Interviewer: How does a nanobody grip a site that mixes exposed loop backbone, a little hydrophobic surface, and both acidic and basic side chains? That is the problem posed by this type II toxin-antitoxin HicA family toxin from Chloroflexota.

The target sequence is: MHVACHGASTKYAELARKLRRLGCYFTRYGAGSHEMWRNPATGKQSPIAYHATKEIGPKLLSRILRQLGIDREDFDQA

The starting nanobody is: QVQLVESGGGLVQPGRSLRLSCAASGYISRGVYTAWYRQAPGKQRELVASIGSSGRAYYADSVKGRFTISRDNGKNTVYLQMNSLKPEDTAVYYCNVPALEYWGQGTQVTVSS

Predicted starting complex, target first:
């Protein structure tokens, strides 16, 4: 069963809050409206498109977590 | 309030092994990663390995296959097993919990004939 497909999407605020709990942080603005985020525990980075009202779909979330080197289980528990 | 204490450093000959420990005194929340960094004189501190609460580990390319990070949740301790040590592994090793911005005092590892 794909839990993310259960209508679950993630608002930017919740994503940012969990990423900070995992030790990630915003570093700088990138091209367009993208924010560059870094995970010091893996040394990896991911661009995250900011849109205050948009939800982040499960595919995009999975890509961001992979790019930051974050295990999905750790993210869900955060 | 969390304090981190590193131990297990020392002077060893090339090719030998050491095991570092990072003991946490206090509560560490779920999902939190613990990382080992090292800093040699005149160089920037660099990530060596990290492990999440799920047990998933990450390694820097320079140590893959030689170092193993592990967690003993019952003892609230993270270990770094360092095998096949080389002179270029000489550094002060620090454990850190990036989410909590806590750093230990560091433990010296010296690999020399």

Designer: Every structure and change in binding here is computed rather than measured. Numbering runs sequentially along each chain, without an antibody scheme. Initially, binder Y37, L47, S50, Y58 and P98 meet the target loop from P40 to T42. Binder S53, S54 and R56 face target D71 and D74, while binder Y33 spans both patches and joins A99 against target L22.

Interviewer: Does S54Q with P98G damage the interface?

Designer: Yes, predicted binding suffers badly. S54 hydrogen-bonds to target D71 and D74, and P98 rests against target P40 and A41. The variant has no reliable pose, perhaps because glutamine overreaches and glycine loosens CDR3.

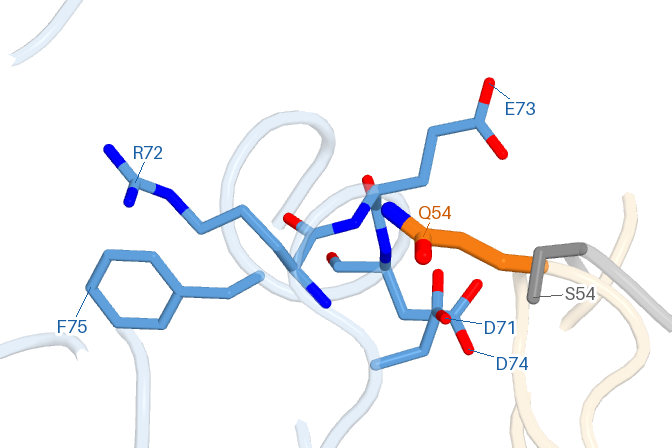
S54Q overlaid on the parent pose near target D71 and D74, with the old side chain gray, the new orange and target residues blue. Dashes in these pictures mark polar contacts in a single prediction; only those that persist from model to model count as bonds in the text.

Interviewer: Up, down or flat: binding after S29R and S53Y?

Designer: Up, in the prediction. Position 29, previously without a steady contact, now hydrogen-bonds to target Q77's backbone, despite nearing positive target R21. Y53 lies against that glutamine and bonds to target D74 through its backbone instead. The pose shifts, costing binder Y33 its hydrogen bonds. This becomes the parent sequence, on which variants are built and judged.

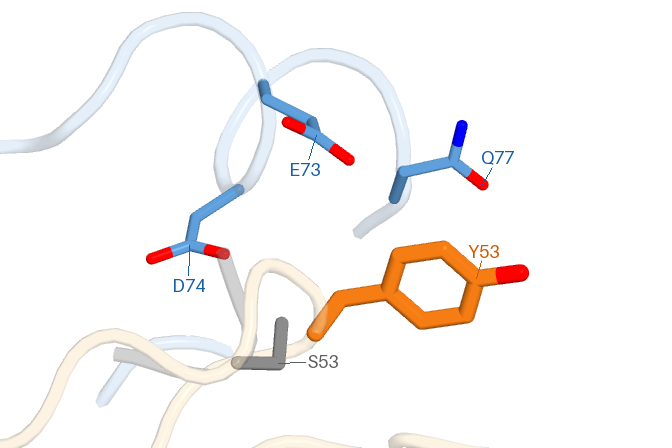
S53Y beside target E73, D74 and Q77.

Interviewer: Would the R29V, R56H variant bind better or worse than the parent sequence?

Designer: Far worse, as modelled. The changes remove R29's hydrogen bond and R56's salt bridge to target D71, and no dependable pose emerges. Shorter, mostly neutral histidine probably cannot replace that charge pairing.

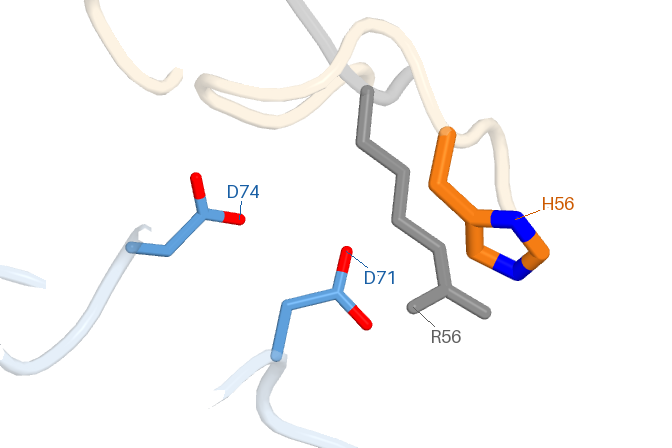
R56H beside target D71 and D74.

Interviewer: What's the effect of Y33I with S54G?

Designer: Negative, strongly so in the prediction. The ring against target L22 goes, as does a hydroxyl bonding to target D74. Either loss could explain why the binder cannot be placed confidently.

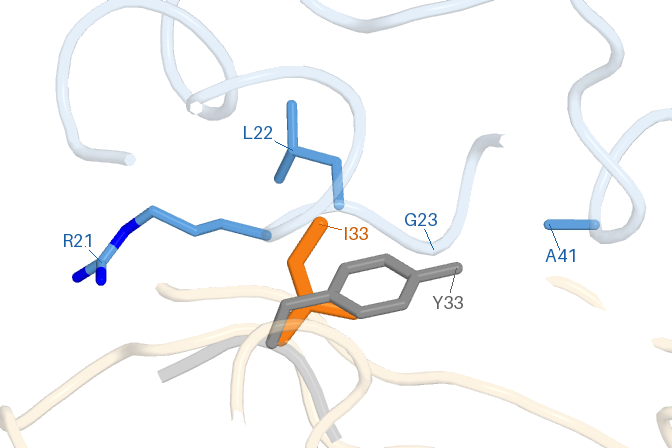
Y33I overlaid on the parent pose near target L22 and A41.

Interviewer: Do Y33F and Y53P harm the interface?

Designer: No, they are predicted to benefit binding, and both enter the parent sequence. The pose shifts, and where Y33 touches only target L22, F33 also reaches target A41 and I70, plausibly a better setting for a ring without a hydroxyl. P53 trades tyrosine's contacts for packing against target D74. Binder R29 moves its hydrogen bond to target R21's backbone, and binder Y37 bonds to target P40's.

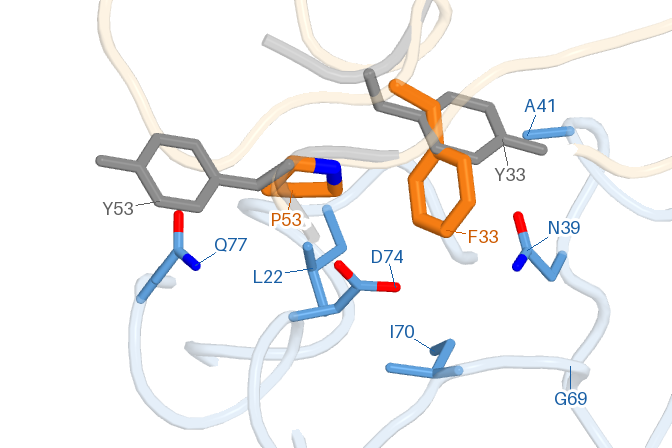
Y33F and Y53P near target L22, A41, I70 and D74, with the old binder overlaid on the new pose.

Interviewer: Is binding up, down or flat after G31P and S54T?

Designer: Down, by prediction. Position 31 only grazes the target either way. T54 keeps serine's bonds to target D74 but loses the one to D71. Binder R29 also leaves target R21, with binder R30 taking over the hydrogen bond, so proline may be rearranging CDR1.

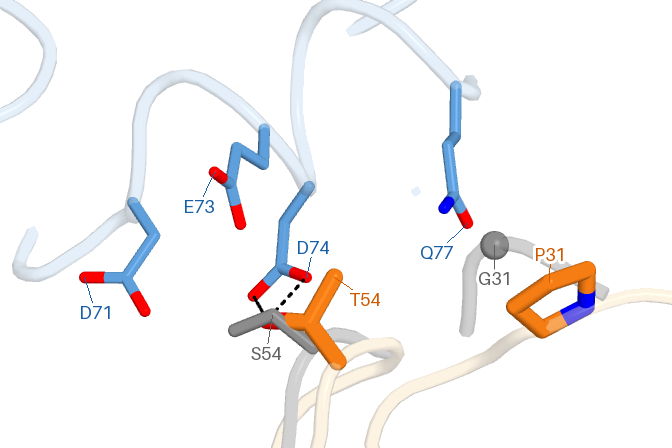
S54T and G31P with target D71, E73, D74 and Q77.

Interviewer: Better or worse with R29K and S50A?

Designer: Much worse, computationally. Lysine keeps a positive charge near target R21 without arginine's packing or hydrogen bond. A50 still touches target A41 but lacks the hydroxyl that bonds to its backbone. New hydrogen bonds from binder Y58 apparently fail to compensate.

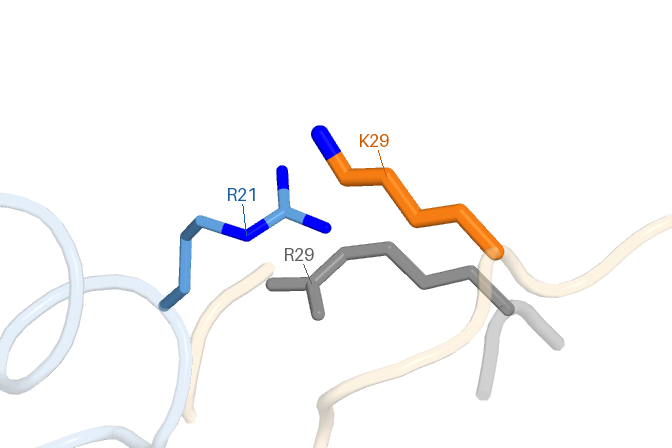
R29K beside target R21.

Interviewer: A verdict on the effect of R29Q with P98I?

Designer: Negative, with a large predicted loss. Q29 lets go of target R21. I98 retains proline's contacts and adds target G23, but binder F33 loses target I70 and binder S54 its bond to target D71.

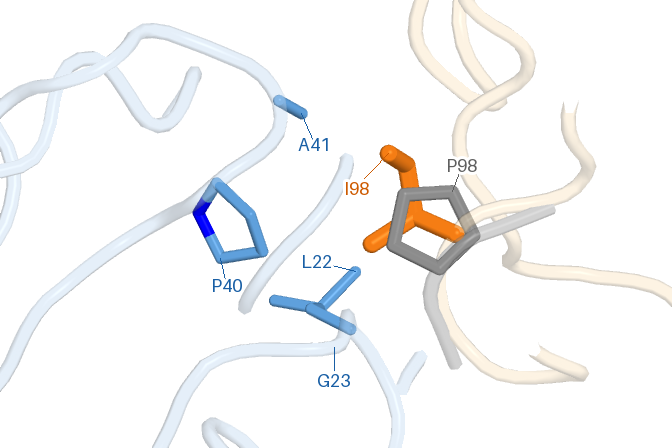
P98I beside target G23, P40 and A41.

Interviewer: Would S50W with P98Y damage the interface?

Designer: Yes, modelled binding suffers severely, with no convincing pose. S50 and P98 both sit against target A41, where large rings probably lack room.

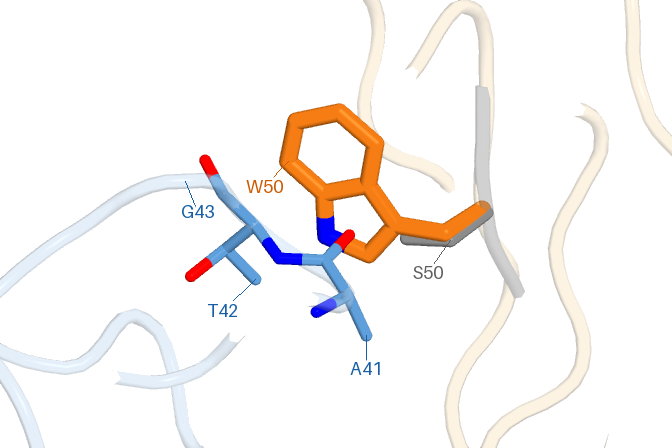
S50W overlaid on the parent pose near target A41, T42 and G43.

Interviewer: Which way does binding go after R29L and V32A?

Designer: Sharply down, in the model. R29's hold on target R21 disappears, along with V32's faint touch there. Leucine's side chain cannot donate a hydrogen bond, which may be the larger cost.

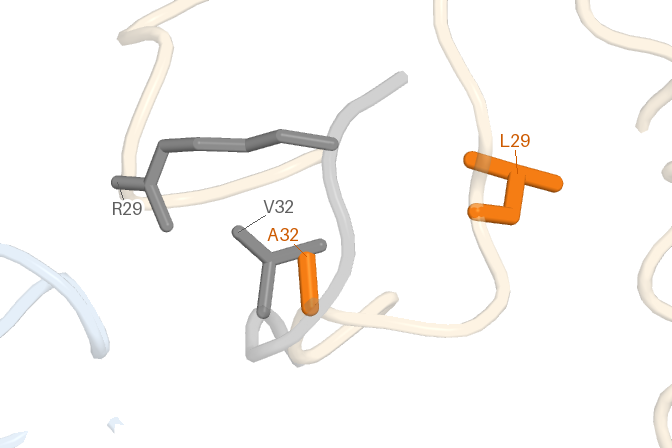
R29L and V32A, with the old binder overlaid on the new pose and no target residue close enough to draw.

Interviewer: Would F33Y with P53G bind better or worse?

Designer: Far worse, as predicted. Y33 gains hydrogen bonds to target G69, D71 and D74 but loses I70, while G53 swaps packing for a backbone bond to target D74. Extra hydrogen bonds may not repay the cost of shedding water and loosening the loop.

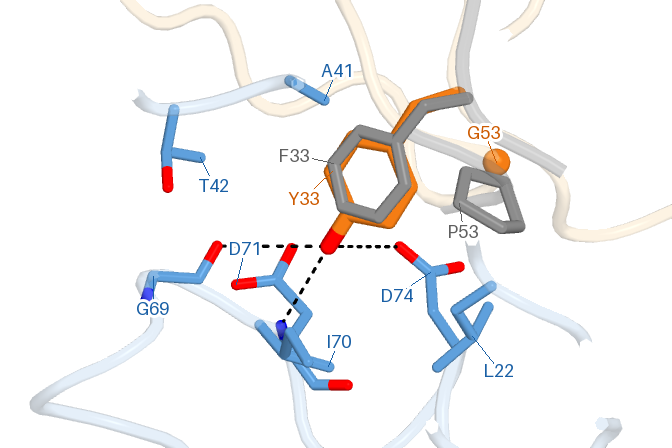
F33Y and P53G with target G69, I70, D71 and D74.

Interviewer: What's the effect of P53A with P98L?

Designer: Negative, and heavily so by computation. The prolines rest against target D74 and the target's P40 loop, respectively. Without them no trustworthy pose appears, suggesting that their shape or rigidity matters.

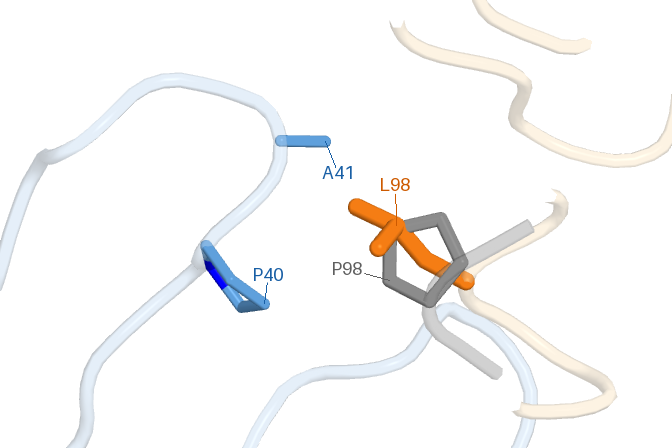
P98L overlaid on the parent pose near target P40 and A41.

Interviewer: Do R29H and S54A hurt the interface?

Designer: Yes, binding is expected to suffer. H29 loses contact with target R21. A54 keeps its backbone bond to target D74 but lacks serine's hydroxyl bonds to both aspartates.

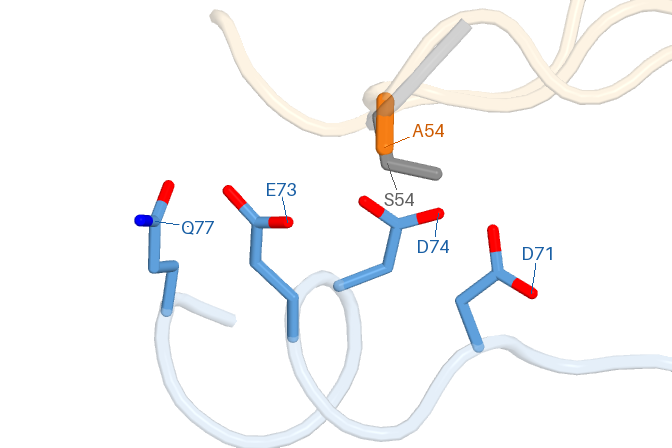
S54A beside target D71 and D74.

Interviewer: Up, down or flat after G31N and Y58F?

Designer: Up, says the prediction, and both join the parent sequence. N31 settles against target A78, where glycine only skims the nearby surface. F58 stays against target T42 but gives up tyrosine's packing and hydrogen bond with target G69. The new CDR1 contact may help, though neither change is isolated.

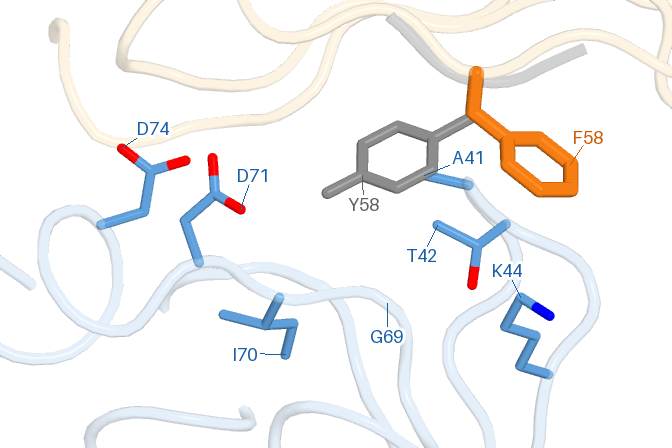
Y58F beside target T42 and G69.

Interviewer: Does the R29T, F33L variant bind better or worse?

Designer: Far worse by prediction, and its pose is uncertain. Threonine probably cannot reach target R21 as arginine does, and leucine may not span target L22, A41 and I70 like the ring.

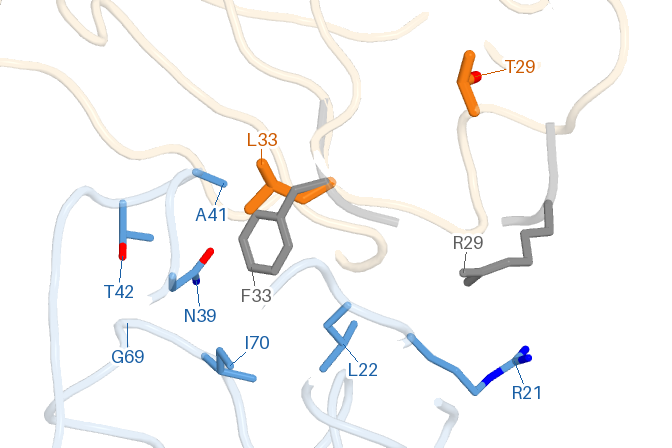
F33L and R29T overlaid on the parent pose near target R21, L22, A41 and I70.

Interviewer: R29L with R56Y?

Designer: Negative, by a wide computed margin. Neither new side chain keeps a steady contact, so the hydrogen bond to target R21 and the salt bridge to target D71 both vanish.

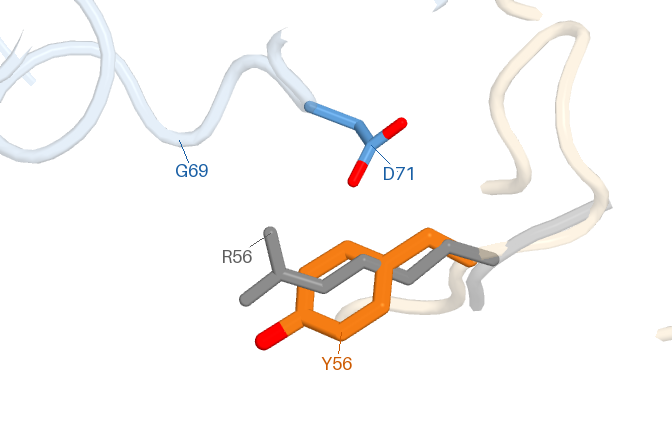
R56Y with target G69 and D71.

Interviewer: Does S50N with P98G damage the interface?

Designer: Yes, predicted binding falls steeply, leaving no credible pose. Asparagine may be too large for serine's place against target A41, while glycine removes the ring lying on target P40 and A41.

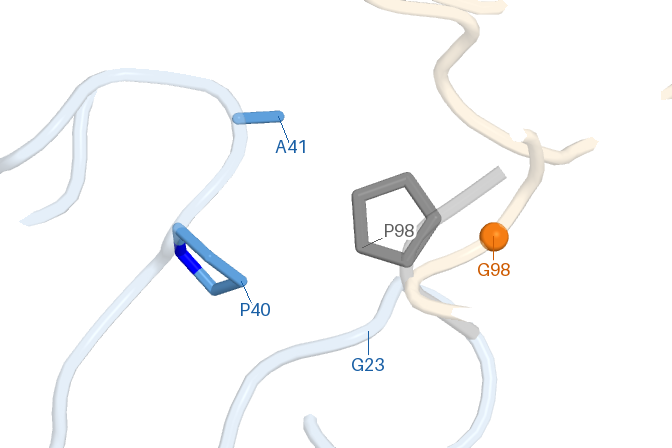
P98G overlaid on the parent pose near target G23, P40 and A41.

Interviewer: Which design comes out best overall?

Designer: The one carrying S29R, G31N, Y33F, S53P and Y58F. It is predicted to bind far better than the start, with a confidently modelled interface.

Its sequence is: QVQLVESGGGLVQPGRSLRLSCAASGYIRRNVFTAWYRQAPGKQRELVASIGPSGRAFYADSVKGRFTISRDNGKNTVYLQMNSLKPEDTAVYYCNVPALEYWGQGTQVTVSS

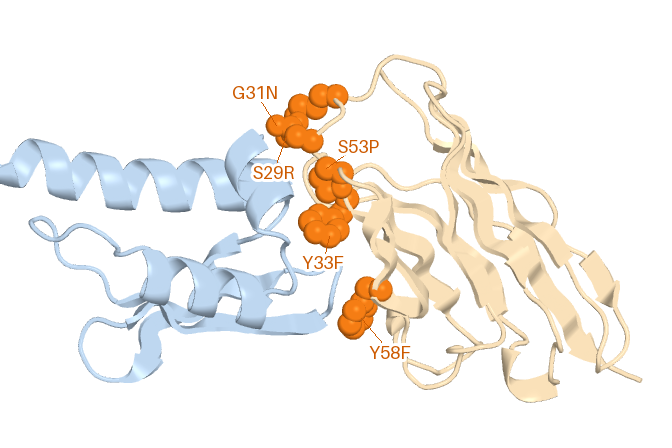
The final complex, target pale blue and binder pale orange, with side chains that differ from the start as orange spheres.

Interviewer: What does this target want from a binder?

Designer: Changes come in pairs, so each preference is an inference. The predictions favor phenylalanine at binder position 33, against target L22, A41 and I70. Along the target loop from P40 to T42, they favor compact binder residues, S50 and P98, supported by Y37, L47 and F58. At the acidic patch, binder P53 and the small hydroxyl of S54 suit target D74, while binder R56 pairs with target D71. In CDR1, they favor arginine at 29, reaching target R21's backbone despite the like charge, and accommodate N31 against target A78.

They argue against bulk at binder positions 50 and 98, aliphatic replacements at 33, and giving up either interface proline, S54, R29 or R56. Close fit seems to count for more here than simply adding hydrogen bonds.